Interviewer: The target is a type II toxin-antitoxin system PemK/MazF family toxin from Euzebyales.

Target sequence: MVSRGEIHWHEVEEAGRRPVLVLTADALAPVLRRVLVAGLTTTVRGVDTEVAVGSDDGLPRDGAVNLLDVRGVPAALLVERLAVLRPDRMRAVWTRWRSPPDADR

Starting minibinder sequence: MTELEIVKEVNKRAQKIADEYIEKVRKIKKKRKVTKKDLKELHKERNRKFKKLEKEVEKEFGLTDDLRVVLQYGYVTGLEEVKKIVR

Predicted complex (target, then binder):
Amino acid sequence: MVSRGEIHWHEVEEAGRRPVLVLTADALAPVLRRVLVAGLTTTVRGVDTEVAVGSDDGLPRDGAVNLLDVRGVPAALLVERLAVLRPDRMRAVWTRWRSPPDADR
Amino acid sequence: MTELEIVKEVNKRAQKIADEYIEKVRKIKKKRKVTKKDLKELHKERNRKFKKLEKEVEKEFGLTDDLRVVLQYGYVTGLEEVKKIVR
Repeated sequence: MVSRGEIHWHEVEEAGRRPVLVLTADALAPVLRRVLVAGLTTTVRGVDTEVAVGSDDGLPRDGAVNLLDVRGVPAALLVERLAVLRPDRMRAVWTRWRSPPDADR
Repeated sequence: MTELEIVKEVNKRAQKIADEYIEKVRKIKKKRKVTKKDLKELHKERNRKFKKLEKEVEKEFGLTDDLRVVLQYGYVTGLEEVKKIVR
């Protein structure tokens, strides 16, 4: 069971584990078959699609949530909770993520 | 309607948009290679439809965080499916 605002290790076959932010509330599980997540990166560019995170969120190093890296993943591949974002950081995620992702690539 | 019933209805509408987009890509692929221009046009149409749906949901039900997630879920998973088709 995972909750919105939690950061988990996401097990990626052959790529190992990567930290992701859970965007889906557990109450949506009966409706949505996958958990919507945003990837984290330590290569921070400081752009509007990033939300800074770090040790004051309980993470082992500084980085950012990358709102251009949103994916649906099976819950079984979210293998370990790392941290829970502070409410102010989660509000910044909602503010910056409100528009649909640009898919012109 | 209950909150869960509203979520299911919005998910149904979002999935319909995603399914239309996926099927249009499949139809092109049956005939020829899918180009960047094809995808750009279909993504523009899809984006317009999802923006319209978002406004309808806000008017009919209000735009809660859960409903934002449901809309984004349909948007993102439709794109992921097309990437598998055109890889």

Designer: All structures and binding effects discussed here are computed predictions, with no laboratory measurement behind them.

Interviewer: The first trial changes the binder's arginine 46 to phenylalanine and valine 69 to proline. What happens?

Designer: A large predicted loss, so the starting design remains the incumbent. Arg46, in the second helix, has no stable target contact, while Val69, in the third, rests against the target's Leu28 and Trp94. The variant cannot be placed reliably on the target. Proline lacks the backbone hydrogen a helix needs, making it the likelier cause, though neither substitution is tested alone.

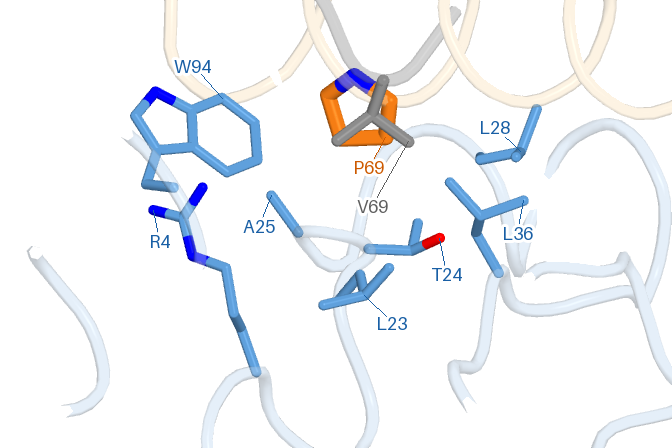
Valine 69 to proline near the target's Leu28 and Trp94, with the old side chain gray, the new one orange and target residues blue. Only one of the repeated predictions is pictured each time, with dashes for its possible hydrogen bonds; some don't hold up in repeat predictions, and the text doesn't count them.

Interviewer: What about valine 7 to leucine, in the first helix?

Designer: That is predicted to boost binding, and it becomes the incumbent. Both side chains touch the target's Leu28 and Val31. With the partners unchanged, my inference is that the longer leucine fits this greasy patch more closely.

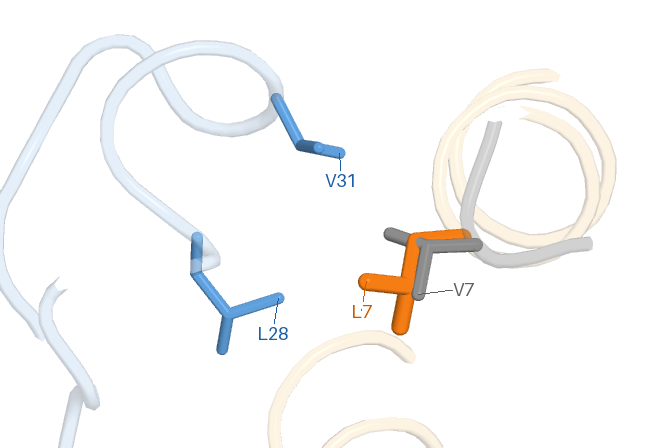
Valine 7 to leucine beside the target's Leu28 and Val31.

Interviewer: And glutamate 54 to valine with glutamate 80 to methionine?

Designer: The calculation strongly disfavors the pair, so it is dropped. Glu54, in the second helix, only grazes the target's Arg98 and Pro100. Glu80, in the third, lies against the target's Arg71 and hydrogen bonds to the backbone of Gly72. No dependable complex emerges for the variant. Methionine cannot replace that hydrogen bond and valine suits helices poorly, so either could contribute.

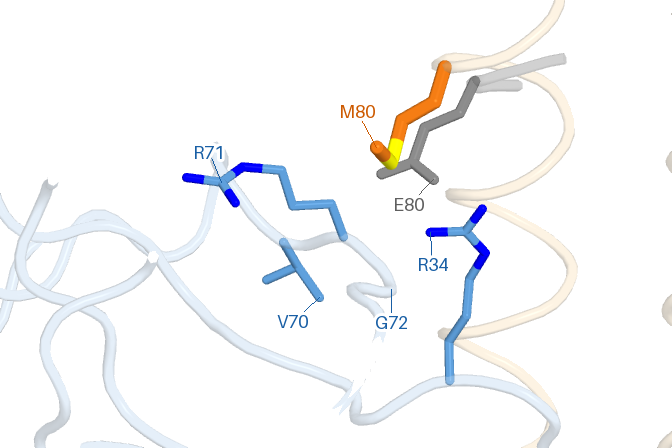
Glutamate 80 to methionine near the target's Arg71 and Gly72.

Interviewer: How do histidine 43 to serine and leucine 79 to isoleucine fare together?

Designer: Predicted binding is essentially unchanged, and the incumbent stays. In the second helix, His43 brushes the target's Asp104, and serine brushes Asp102 and Ala103 instead. In the third, isoleucine reaches the target's Ala103, where Leu79 has no consistent partner. These contacts seem too peripheral to matter much.

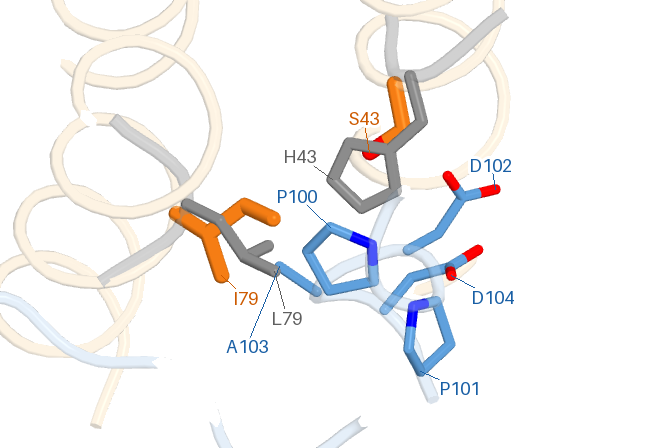
Histidine 43 to serine and leucine 79 to isoleucine near the target's Asp102, Ala103 and Asp104.

Interviewer: What does glutamine 72 to phenylalanine do in the third helix?

Designer: The calculation is indifferent, so it isn't kept. Gln72 sits against the target's Leu36 and Trp97. The ring keeps Trp97 and exchanges Leu36 for Val70 and Pro100, while the binder's Val76 loses its own contact with Val70. A hydrophobic group seems acceptable here, but this one may simply redistribute the packing.

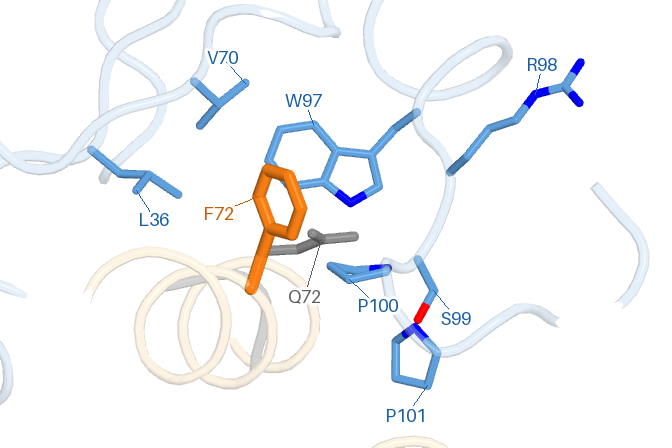
Glutamine 72 to phenylalanine among the target's Leu36, Val70, Trp97 and Pro100.

Interviewer: Take aspartate 66 to phenylalanine with arginine 68 to methionine.

Designer: Together they are predicted to diminish binding sharply, and both are discarded. Early in the third helix, Asp66 forms a salt bridge with the target's Arg4 and touches Leu28. Arg68 lies along the target's Arg98 and hydrogen bonds to its backbone, despite their like charges. The variant has no trustworthy binding position. Losing these polar anchors plausibly explains that, but I can't divide the responsibility.

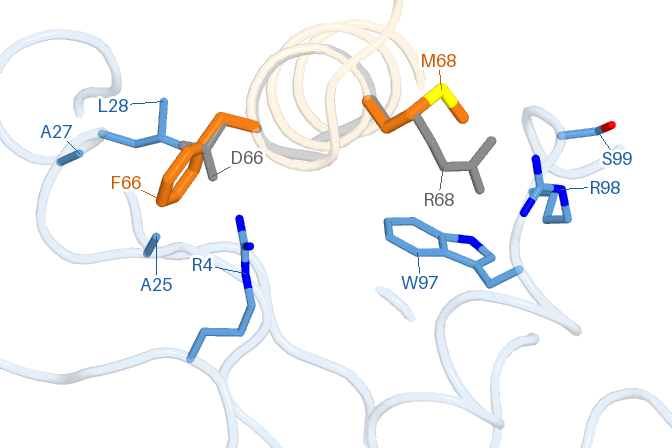
Aspartate 66 to phenylalanine and arginine 68 to methionine, laid onto the incumbent's pose near the target's Arg4, Leu28 and Arg98.

Interviewer: What about valine 69 to arginine by itself?

Designer: A predicted loss, leaving the incumbent in place. Valine nestles among the target's Leu28, Leu36 and Trp94. Arginine keeps Leu28 and Trp94 but trades Leu36 for Trp97, and the binder's Lys8 loses the target's Val31. A long, charged side chain probably fits this hydrophobic site less well than compact valine.

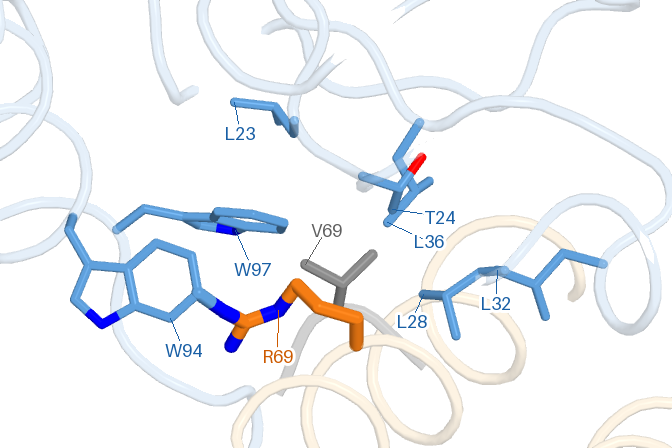
Valine 69 to arginine among the target's Leu28, Leu36, Trp94 and Trp97.

Interviewer: Next come tyrosine 73 to glutamine and glutamate 80 to tyrosine.

Designer: These bring a large predicted loss and are set aside. Tyr73, in the third helix, presses against the target's Leu32 and Arg34 and hydrogen bonds to the Arg34 backbone. Glu80 supplies the bond to the target's Gly72. With both replaced, the binder's placement is too uncertain to read new contacts or tell which substitution matters more.

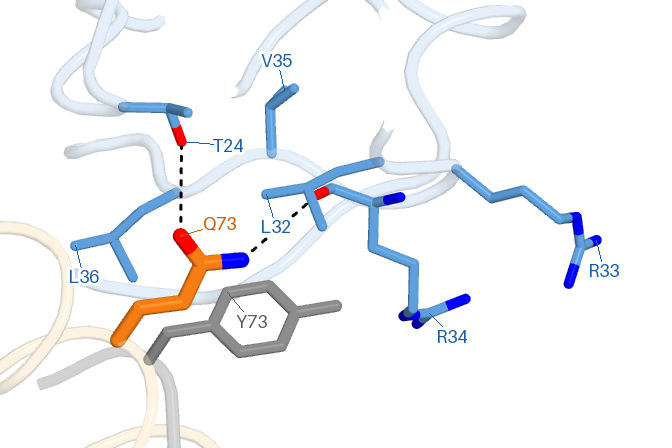
Tyrosine 73 to glutamine beside the target's Leu32, Arg33 and Arg34.

Interviewer: And leucine 7 to glutamate with glutamine 72 to asparagine?

Designer: The pair is heavily disfavored by the calculation, and the incumbent stands. Again there is no reliable complex to inspect. Glutamate brings a charge where leucine meets the target's Leu28 and Val31, and the shorter asparagine may fall short of Leu36 and Trp97. Either could weaken hydrophobic packing.

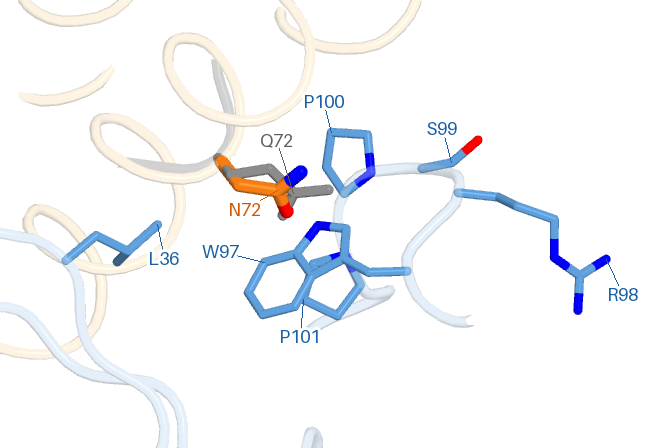
Glutamine 72 to asparagine near the target's Leu36 and Trp97.

Interviewer: What comes of leucine 4 to alanine with aspartate 65 to glutamate?

Designer: A large predicted gain, and both enter the incumbent. Leu4, in the first helix, only skims the target's Ala27, Pro30 and Val31, and alanine has no lasting contact. Asp65, in the third helix, hardly reaches the target's Arg4 and Trp94. Glutamate, one carbon longer, forms a salt bridge with Arg4 and both packs against and hydrogen bonds to Trp94.

Elsewhere, the binder's Asn47 meets the target's Pro101, Glu54 bonds to Ser99, and Arg68 bonds to the Trp94 backbone, while Leu7 and Lys8 lose the target's Val31. Glutamate's reach is an attractive explanation, but the smaller alanine may also help the binder settle.

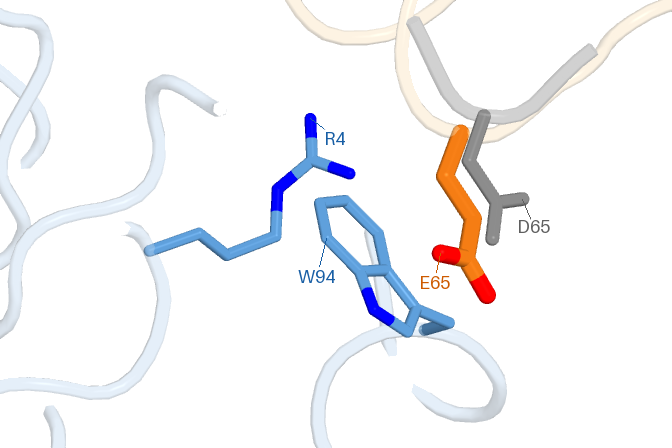
Aspartate 65 to glutamate beside the target's Arg4 and Trp94.

Interviewer: How about valine 76 to leucine, in the third helix?

Designer: It is predicted to diminish binding, so valine stays. Valine touches the target's Arg71, whereas leucine touches Val70 instead. The larger side chain may sit less comfortably against this strand, though the exchange alone doesn't explain the result.

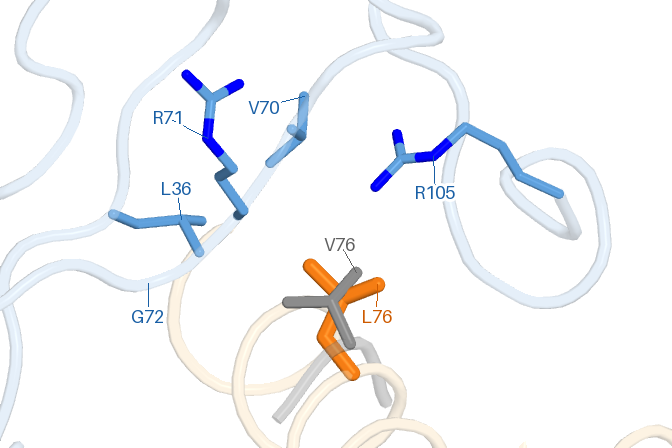
Valine 76 to leucine near the target's Val70 and Arg71.

Interviewer: And glutamine 72 to methionine with tyrosine 75 to phenylalanine?

Designer: The calculation favors this pair, which is carried forward as the incumbent. Methionine keeps glutamine's current contacts with the target's Leu36, Trp97 and Pro100 and adds Ala103. One helical turn along, phenylalanine keeps tyrosine's packing on the target's Pro100 and Pro101 and adds Asp104. The binder's Arg46 also gains a salt bridge to Asp104. Flexible methionine and a ring without a hydroxyl plausibly suit this largely nonpolar surface, but neither earns the credit alone.

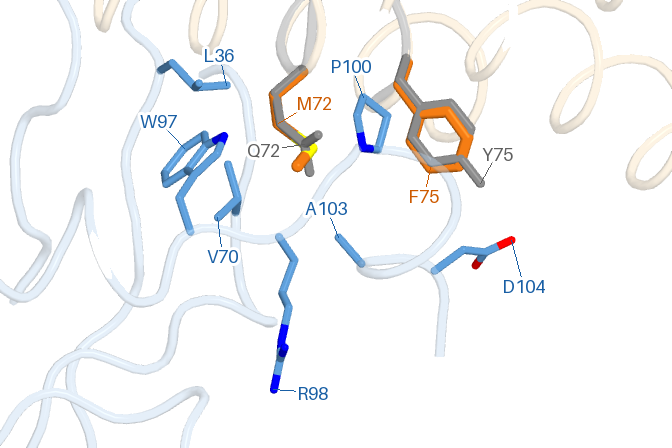
Glutamine 72 to methionine and tyrosine 75 to phenylalanine near the target's Trp97, Pro100, Ala103 and Asp104.

Interviewer: What happens with glutamate 54 to alanine?

Designer: The result is a predicted loss, and glutamate is retained. Alanine cannot make its hydrogen bond to the target's Ser99 and finds no other steady partner. The salt bridge from the binder's Arg46 to the target's Asp104 also disappears, although the binder's Val76 gains the target's Val70. Glu54 may help hold this stretch of the target against the second helix.

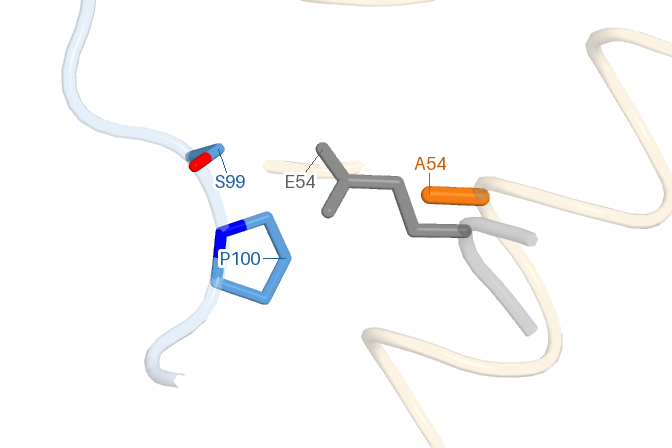
Glutamate 54 to alanine near the target's Ser99 and Pro100.

Interviewer: What about tyrosine 73 to glutamine, this time alone?

Designer: It is predicted to diminish binding greatly, so tyrosine stays. Tyrosine now touches the target's Leu32, Arg34 and Leu36 and hydrogen bonds to the backbones of Arg33 and Arg34. Glutamine keeps only Leu36 and bonds to Thr24 instead. The binder's Leu7 loses the target's Ala27, and Asn11 loses Val31. New contacts from the binder's Asp66, Val76 and Glu80 evidently don't compensate. This loop seems to need a broad ring with a polar tip.

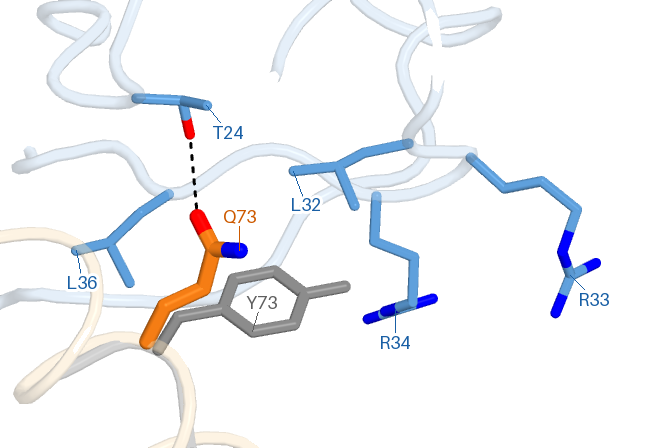
Tyrosine 73 to glutamine among the target's Thr24, Leu32, Arg33, Arg34 and Leu36.

Interviewer: Consider leucine 71 to phenylalanine with phenylalanine 75 to valine.

Designer: That gives a large predicted loss and isn't adopted. Leu71, in the third helix, just grazes the target's Pro100, and its replacement makes no stable contact. At position 75, valine keeps Pro100 but loses Pro101 and Asp104. Although the binder's Val76 and Glu80 gain contacts, Asn11, Arg46 and Glu54 lose their polar links to the target. Valine is probably too small to cover the prolines, but the new bulk at 71 could also interfere.

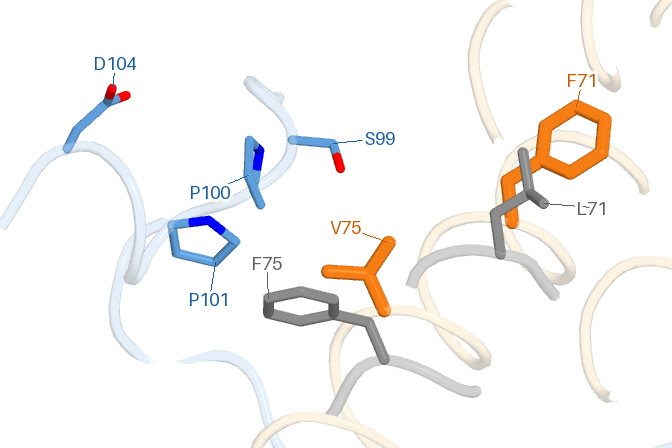
Phenylalanine 75 to valine and leucine 71 to phenylalanine near the target's Pro100, Pro101 and Asp104.

Interviewer: How do histidine 43 to glutamine and arginine 68 to threonine compare with the incumbent?

Designer: They are strongly disfavored by the calculation, and neither is kept. Glutamine turns histidine's glancing contact with the target's Asp104 into packing and a hydrogen bond. Threonine, however, merely touches the target's Trp94, whereas arginine bonds to that backbone and lies against Trp97. Other contacts shift, and the binder's Glu54 loses the target's Ser99. I suspect the loss of arginine's reach, though the substitutions aren't separated.

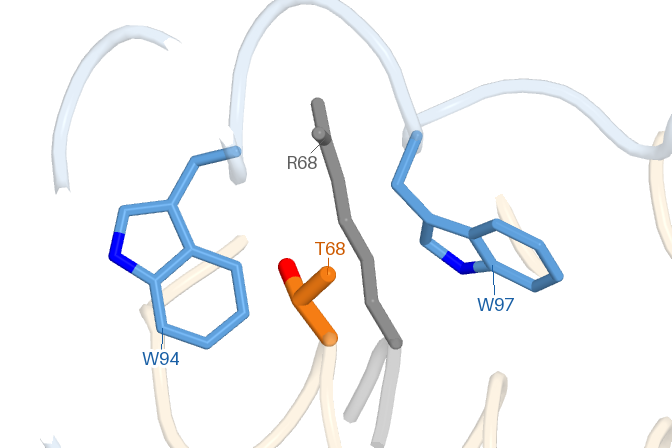
Arginine 68 to threonine beside the target's Trp94 and Trp97.

Interviewer: And leucine 71 to phenylalanine with phenylalanine 75 to leucine?

Designer: Predicted binding falls steeply, so the incumbent holds. Phe71 again has no steady partner, and Leu75 keeps the target's Pro101 but loses Pro100 and Asp104. The binder's Val76 and Glu80 gain contacts, while Glu54 loses the target's Ser99 and Arg68 loses Trp94 and Trp97. Both aliphatic replacements cover less than the ring, but both come with Phe71, which could itself be responsible.

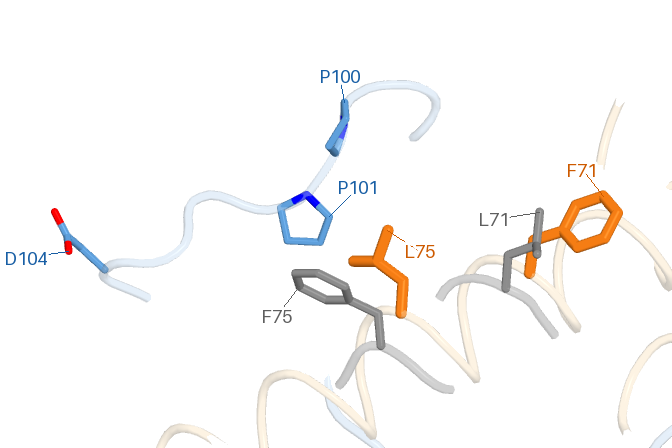
Phenylalanine 75 to leucine and leucine 71 to phenylalanine near the target's Pro100, Pro101 and Asp104.

Interviewer: Which design is best overall?

Designer: The one combining leucine 4 to alanine, valine 7 to leucine, aspartate 65 to glutamate, glutamine 72 to methionine and tyrosine 75 to phenylalanine. It shows a large predicted gain over the start, with a confidently modelled interface.

Final sequence: MTEAEILKEVNKRAQKIADEYIEKVRKIKKKRKVTKKDLKELHKERNRKFKKLEKEVEKEFGLTEDLRVVLMYGFVTGLEEVKKIVR

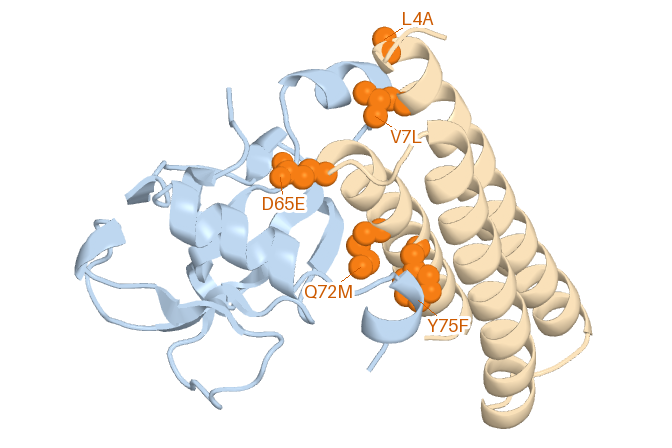
The whole final complex, with the target pale blue, the binder pale orange and side chains that differ from the start as orange spheres.

Interviewer: What does this target want from a binder?

Designer: The predictions favor an interface carried by the binder's third helix. Compact Val69 and flexible Met72 cover the hydrophobic surface around the target's Leu28, Leu36, Trp94 and Trp97. Tyr73 supplies a ring and backbone hydrogen bonds at the target's Arg33 and Arg34, Phe75 covers Pro100 and Pro101, and small Val76 meets Arg71.

Around that core, they favor polar side chains with enough reach: the binder's Glu65 and Asp66 at the target's Arg4, Arg68 at the Trp94 backbone, Glu54 at Ser99 and Arg46 at Asp104. The first helix adds Leu7 against the target's Leu28.

They argue against arginine at binder position 69, glutamine at 73, leucine at 76 and alanine at 54. With less certainty, since these come only in pairs, they also discourage proline at 69, a charge at 7, replacing the polar residues at 66, 68 or 80, and combining a ring at 71 with a smaller side chain at 75.